Scientist: A loop proline stands out at this site, with the antibody's light chain gathered around it. The target is vanillate O-demethylase oxidoreductase from Enterobacterales, possibly just one domain of it.

The target sequence: MEEYRWSPSQFVFERFTPAAENNTAAKNAFYIELASSGQRLQVAADQTIAQVLQHAGVEVVLSCEQGMCGSCITGVLDGLPEHRDSVLTAEEKAGNDQITLCCSRAKSPLLVLDL

The starting antibody Fv: VH: QVQLQQSDAELVKPGASVKISCKASGYTSNNNLIHWAKQKPEQGLEWIGYIVTRTGITKYNEKFKGKATLTADKSSSTAYMQLNSLTSEDSAVYFCKRSYQDHWGQGTTLTVSS VL: DIQMTQSPASLSVSVGETVTITCRASENIEIWVAWYQQKQGKSPQLLVYANDYLADGVPSRFSGSGSGTQYSLKINSLQSEDFGSYYCQHWYNLPFTFGGGTRLEIK

The predicted pose of the binder on its target:
Amino acid sequence: MEEYRWSPSQFVFERFTPAAENNTAAKNAFYIELASSGQRLQVAADQTIAQVLQHAGVEVVLSCEQGMCGSCITGVLDGLPEHRDSVLTAEEKAGNDQITLCCSRAKSPLLVLDL
Amino acid sequence: QVQLQQSDAELVKPGASVKISCKASGYTSNNNLIHWAKQKPEQGLEWIGYIVTRTGITKYNEKFKGKATLTADKSSSTAYMQLNSLTSEDSAVYFCKRSYQDHWGQGTTLTVSS
Amino acid sequence: DIQMTQSPASLSVSVGETVTITCRASENIEIWVAWYQQKQGKSPQLLVYANDYLADGVPSRFSGSGSGTQYSLKINSLQSEDFGSYYCQHWYNLPFTFGGGTRLEIK
């Protein structure tokens, strides 16, 4: 009855690597709100915050577009950023009071931006 | 620990003005979006407006335009609400708060009595 | 102005029961509803925002749901610390109006 003839070693180490949660980014769209007007804009999964702002006619200063310079750092008044840049320090990221518009996203459904 | 500390209770006469403060402390930034609300014991909660403390930008519930004036001191992370031409209908507890964080001030009780 | 009609106004229930509190918006408010708990003499505390996102530190027995104009807060397996007042508020457009409140009392 037993077709199972494998050695016990065949079950080894499929579990060596921890569960990969280290690259869990926000997978869904989120919203941004411009504090100056109360206007809300949806940022789709395939868009950046900068793109959405530019489409809505908001001036956004971009230099590198890859999150490697500070040209697009913007204040966050509410919500939780998901930081993807290489410009903010770990302490600045932990403060969650600024975001890079060109590459970063959100962990919360809404970010209120100081724009 | 992040906190919103409001000024003490006020007892004032009709026709007077009062200025209630809301100081934010424990945040990494002096820039806050501060909302204000009114609560009467038997009438529930009403939203008054908000202020961005860095820029001074305000938005108001139309019901409270002319009654409430929101200001901020950007250097001290303090928002203020001035209530003018007070009547007994202004007697309430007033709260400040932040939108997506559970950091309400403790409330400021205003009693308008002749 | 969008009106939030909250029901029931009061409710008397026992520990362990499941409670549902509702808010009806006079217009479509999408996901933009929040729920608060308020203990007597205290400030309101955020339970749920953006319809169904649970605030940090809030027990999983609380949940929000709804769409369009009909929204609910559900409390499963009620605990003694859950008694108090509950409010909904919309954040769709100005002004951000509250529901009238629900007082939850121990039976």

How do they meet?

Colleague: The structures and binding changes here all come from computation, not measurement. The light chain (LC) covers that proline, target Pro109, along with Tyr31 and Arg40. The heavy chain (HC) lies over target Leu77, Leu110 and Val112 and bonds to Asp78 and Asp114. Numbering is sequential along each chain, and residues without HC or LC belong to the target.

Scientist: Should I expect LC Trp32Phe to leave binding intact, or change it?

Colleague: Leave it about intact, by prediction. This CDR-L1 tryptophan rests against target Tyr31, Arg40 and Leu110. The smaller ring gives up Leu110, but the binder shifts and gains hydrogen bonds from HC Tyr100 to Arg40 and LC Glu30 to Tyr31, which may compensate. The starting design remains the template, meaning the best so far, on which the next is built.

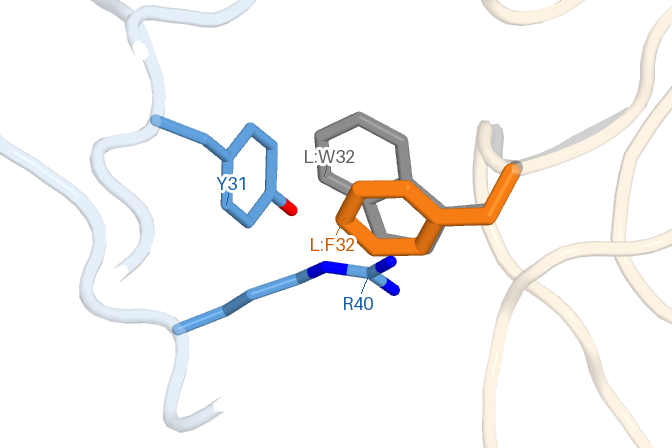
LC Trp32Phe beside target Tyr31 and Arg40, with the old side chain gray, the new one orange and target residues blue. These views use one predicted model apiece and draw its polar contacts as dashes; the discussion ignores those that don't recur across predictions.

Scientist: Does LC Trp91Phe leave binding unchanged?

Colleague: No, predicted binding goes up. Either residue at this CDR-L3 position hydrogen-bonds to target Arg40 through its backbone, while HC Tyr50 and HC Lys59 lose their bonds to the target backbone at Ala35 and Ser36. The contacts don't explain the gain. This design becomes the template.

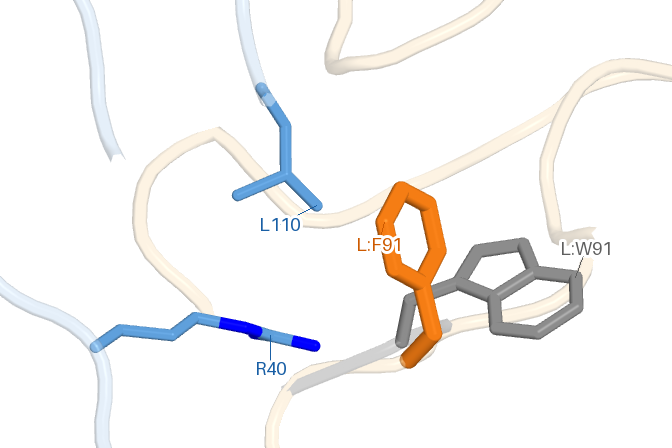
LC Trp91Phe with target Arg40 and Leu110.

Scientist: Up, down, or flat: binding after HC Leu33Phe?

Colleague: Down, in the model. The CDR-H1 leucine only grazes target Leu77 and Val112, whereas phenylalanine presses against both and Asp78. But the binder moves, HC Asn31 loses Leu77 and its hydrogen bond to Asp114, and HC Ile57 leaves Ser36. The added bulk seems to cost more than it earns, so leucine stays.

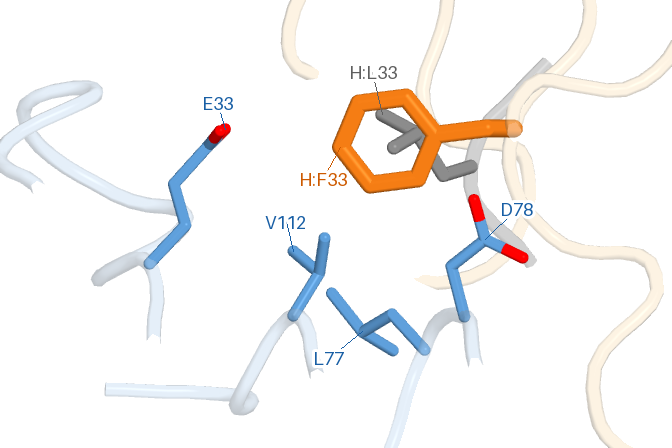
HC Leu33Phe among target Glu33, Leu77, Asp78 and Val112.

Scientist: If we make HC Tyr27Thr, do we lose affinity?

Colleague: No, predicted affinity is roughly kept. The pose changes, but neither residue at this CDR-H1 position makes lasting contact with the target. The template stands.

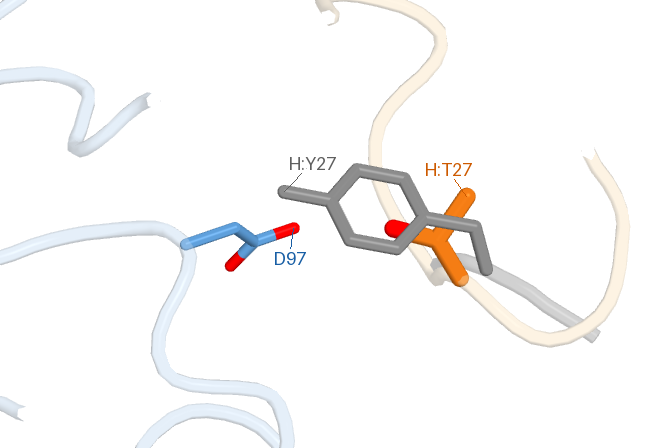
HC Tyr27Thr with target Asp97.

Scientist: Should I expect HC Ser29Asn, HC Asn32Asp and HC Val52Thr together to preserve binding, or change it?

Colleague: Change it for the worse, the prediction says. In CDR-H1, HC Asn29 meets target Gly95 where serine meets Asp97, and HC position 32 still just brushes Leu77. In CDR-H2, threonine keeps valine's contact with Leu77. However, the binder shifts, and target Asp114 loses its hydrogen bond from HC Asn31 and its salt bridge with HC Arg54. An added negative charge may suit this acidic surface poorly, though no single replacement can be blamed. None is kept.

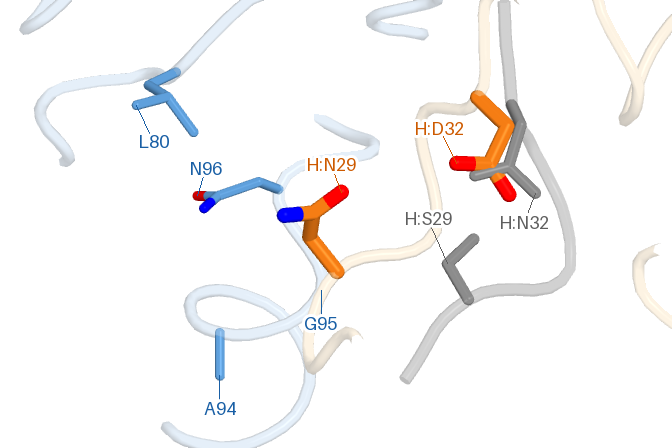
HC Ser29Asn and HC Asn32Asp with target Leu80, Ala94, Gly95 and Asn96.

Scientist: Do HC Val52Phe, HC Tyr100Trp and LC Tyr92Arg leave binding unchanged?

Colleague: No, computed binding goes down. In the template, HC Tyr100 of CDR-H3 lies against target Glu33, Leu110 and Val112, hydrogen-bonding to Glu33 and, through its backbone, to Asp78. Tryptophan trades all that for Gly79, Leu80 and Ser108 in an altered pose, and HC Asn31 again loses Asp114. HC Phe52 keeps Leu77 and adds Val112, while LC Arg92, like tyrosine, only skims Arg40. Losing the HC Tyr100 interactions is a plausible cause, though not isolated. The template stays.

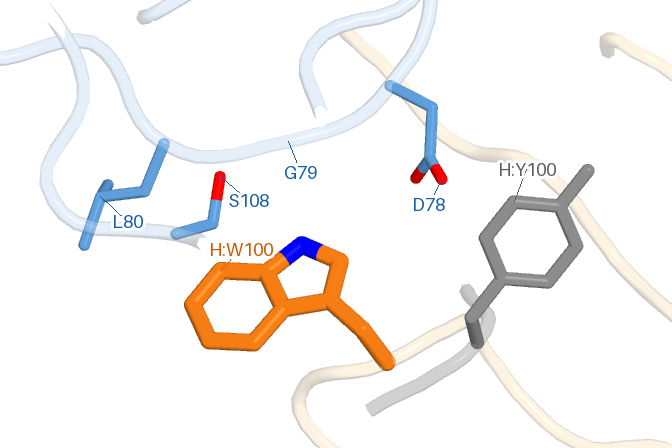
HC Tyr100Trp with target Asp78, Gly79, Leu80 and Ser108.

Scientist: Up, down, or flat after HC Leu33Tyr, LC Tyr53Arg and LC Phe91Arg?

Colleague: Far down, by prediction. In the template these positions respectively graze target Leu77 and Val112, cover Pro109, and bond to Arg40. The new design cannot be placed reliably on the target, so its contacts are unknown. Crowding near Leu77 or charge repulsion near Arg40 are only guesses. These replacements are dropped.

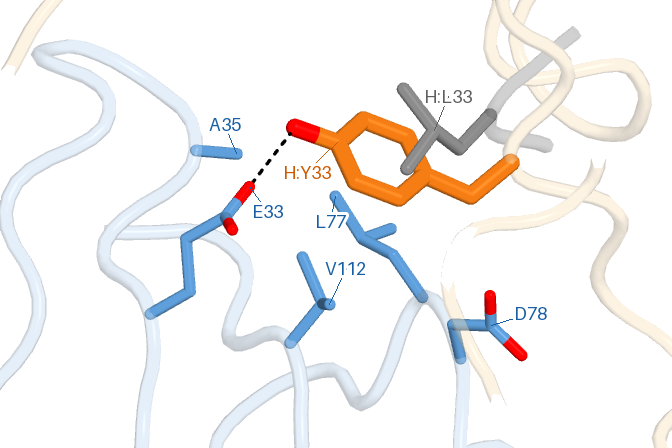
HC Leu33Tyr with target Glu33, Ala35, Leu77, Asp78 and Val112.

Scientist: If we make LC Asn28Phe, do we lose affinity?

Colleague: No, modelled affinity holds about level. Neither side chain at this CDR-L1 position settles against the target, so the ring apparently has nothing to cover. The template keeps asparagine.

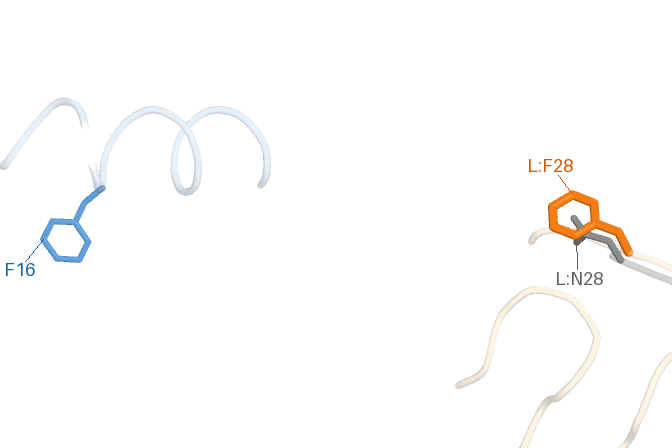
LC Asn28Phe with target Phe16.

Scientist: And should I expect LC Asn28Gly to leave binding intact, or change it?

Colleague: Expect it to stay about intact. Removing the side chain takes away no stable contact and adds none, which suggests size matters little here. The template is unchanged.

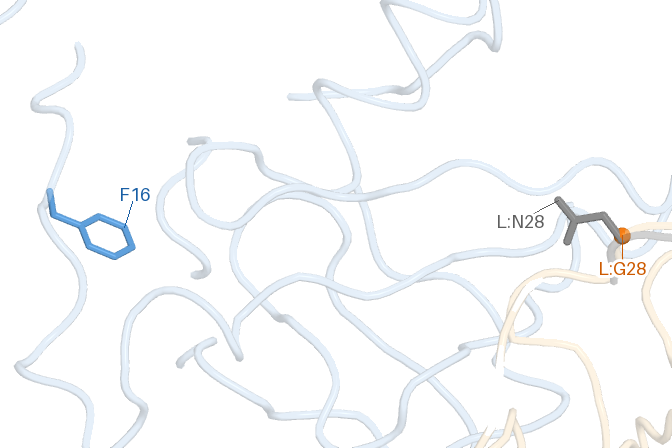
LC Asn28Gly with target Phe16.

Scientist: Is binding unchanged by HC Tyr50Ile, HC Tyr100Trp and LC Phe91Tyr?

Colleague: No, predicted binding falls steeply. The binder shifts, and HC Trp100 keeps only the backbone bond to target Asp78, losing Glu33, Leu110 and Val112. HC Ile50, in CDR-H2, gives up a faint touch on Ala35, and LC Tyr91 retains the backbone bond to Arg40. Tryptophan is bulkier than tyrosine and lacks its hydroxyl, so it may fit poorly, but the other replacements could contribute. None carries forward.

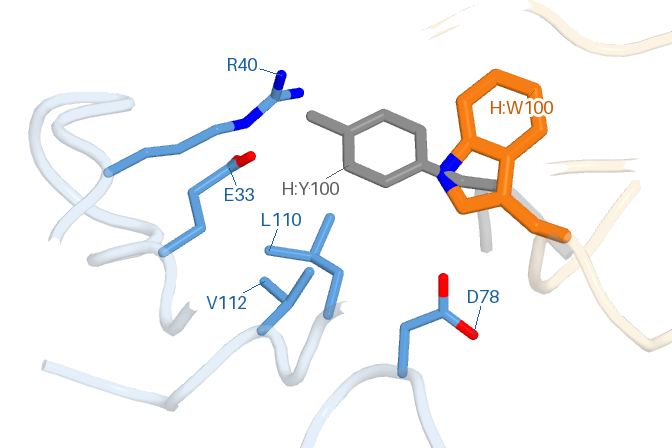
HC Tyr100Trp with target Glu33, Arg40, Asp78, Leu110 and Val112.

Scientist: Up, down, or flat: binding after HC Tyr27Phe, LC Tyr53Lys and LC Asp56His?

Colleague: Down, as computed. LC Tyr53 in CDR-L2 sits against target Pro109, which lysine hardly reaches, and LC Ile31 loses touch with target Tyr31. The other replaced positions make no firm contact before or after. That points tentatively to lysine, a flexible, charged substitute for a flat ring. The template stands.

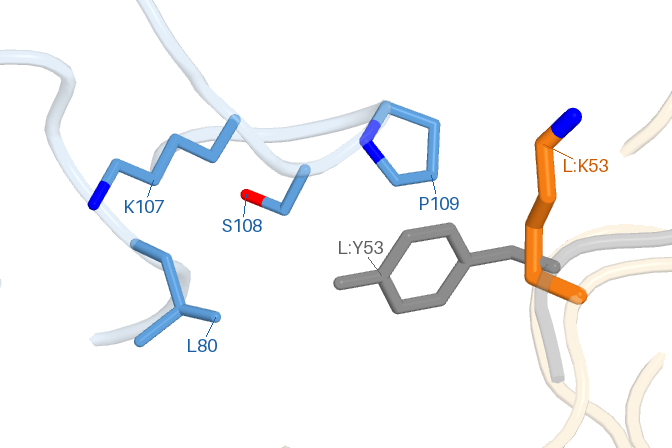
LC Tyr53Lys with target Leu80, Lys107, Ser108 and Pro109.

Scientist: If we make HC Tyr100Arg, LC Asn28Pro and LC Tyr53Ser, do we lose affinity?

Colleague: Yes, predicted affinity falls. Arginine could in principle pair with target Glu33, yet it keeps only the backbone bond to Asp78 and loses tyrosine's packing. LC Ser53 still touches Pro109, though it is much smaller, and LC position 28 stays out of contact. Either lost ring could matter, and the template keeps both.

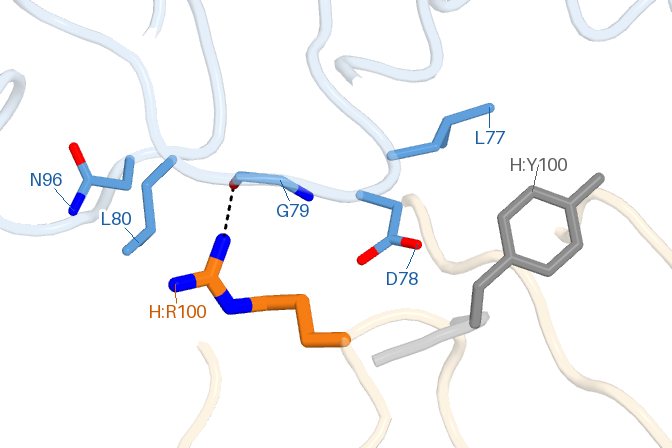
HC Tyr100Arg with target Leu77, Asp78, Gly79, Leu80 and Asn96.

Scientist: Should I expect LC Tyr53Asn alone to leave binding intact, or change it?

Colleague: Change it for the worse, in the model. Asparagine still meets target Pro109, but the pose moves. Aromatic faces stack well on proline rings, so this lone replacement suggests that a small polar contact is not enough. Tyrosine stays in the template.

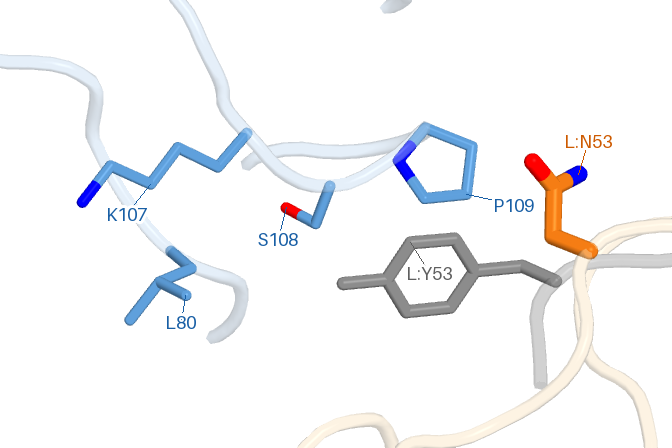
LC Tyr53Asn with target Leu80, Lys107, Ser108 and Pro109.

Scientist: Does HC Tyr27Leu leave binding unchanged?

Colleague: Yes, about unchanged by prediction. Like tyrosine and threonine here, leucine finds no lasting partner on the target. It is not carried forward.

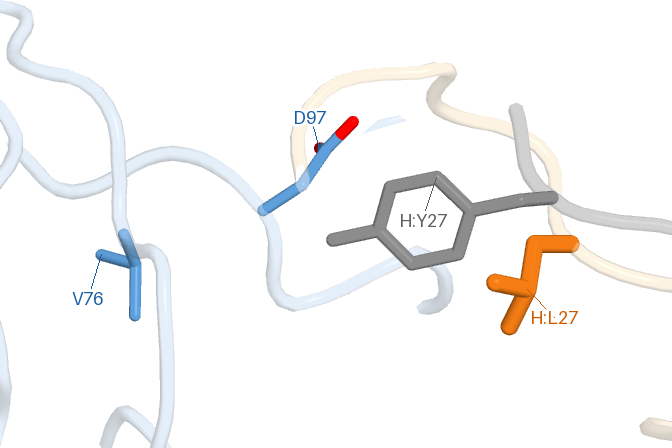
HC Tyr27Leu with target Val76 and Asp97.

Scientist: Up, down, or flat after HC Val52Ile, LC Tyr49Phe and LC Tyr53Trp?

Colleague: Up, the prediction says. LC Trp53 keeps target Pro109 and extends to Leu80 and Ser108. LC Phe49, in the framework, holds Pro109 and adds Leu110. HC Ile52 meets Ala35 instead of Leu77, and HC Tyr100 gains a hydrogen bond to Arg40. Broader nonpolar cover around the proline may explain the gain, but no replacement can take the credit alone. All three enter the template.

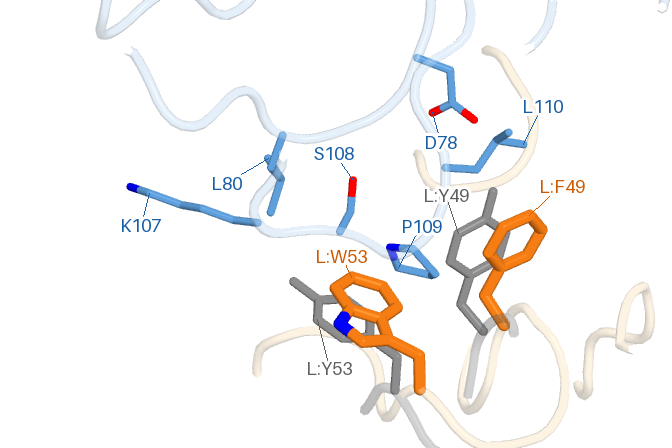
LC Tyr53Trp and LC Tyr49Phe with target Leu80, Ser108, Pro109 and Leu110.

Scientist: Which design is best overall?

Colleague: That one, carrying HC Val52Ile, LC Tyr49Phe, LC Tyr53Trp and LC Trp91Phe. It is predicted to bind better than the start, with a confidently modelled interface.

Its sequence: VH: QVQLQQSDAELVKPGASVKISCKASGYTSNNNLIHWAKQKPEQGLEWIGYIITRTGITKYNEKFKGKATLTADKSSSTAYMQLNSLTSEDSAVYFCKRSYQDHWGQGTTLTVSS VL: DIQMTQSPASLSVSVGETVTITCRASENIEIWVAWYQQKQGKSPQLLVFANDWLADGVPSRFSGSGSGTQYSLKINSLQSEDFGSYYCQHFYNLPFTFGGGTRLEIK

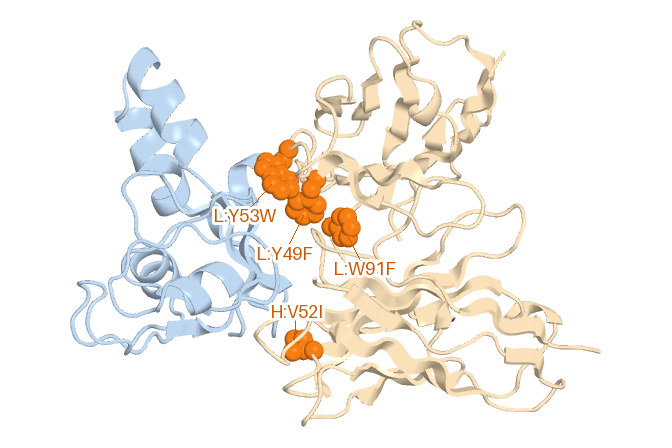
The whole final complex, with the target pale blue, the binder pale orange and side chains that differ from the start as orange spheres.

Scientist: So what does this target want from a binder?

Colleague: The predictions favor tyrosine at HC 100, with its ring on target Leu110 and Val112 and hydrogen bonds to Glu33, Arg40 and Asp78. Around Pro109 they favor aromatics, with LC Trp53 and LC Phe49 in the best design. Phenylalanine beats tryptophan at LC 91, while either serves at LC 32. Moderate aliphatic side chains appear to suit HC 33 and HC 52. The target's aspartates take polar or positive partners: HC Asn31 and HC Arg54 for Asp114, HC Gln101 for Asp78, and HC Thr28 and HC Ser29 for Asp97.

The predictions argue against phenylalanine at HC 33 and asparagine at LC 53. Less firmly, because the replacements come in groups, they also disfavor serine or positive residues at LC 53, tryptophan or arginine at HC 100, and changes that pull the binder off Asp114. Single replacements at HC 27 and LC 28 make little predicted difference.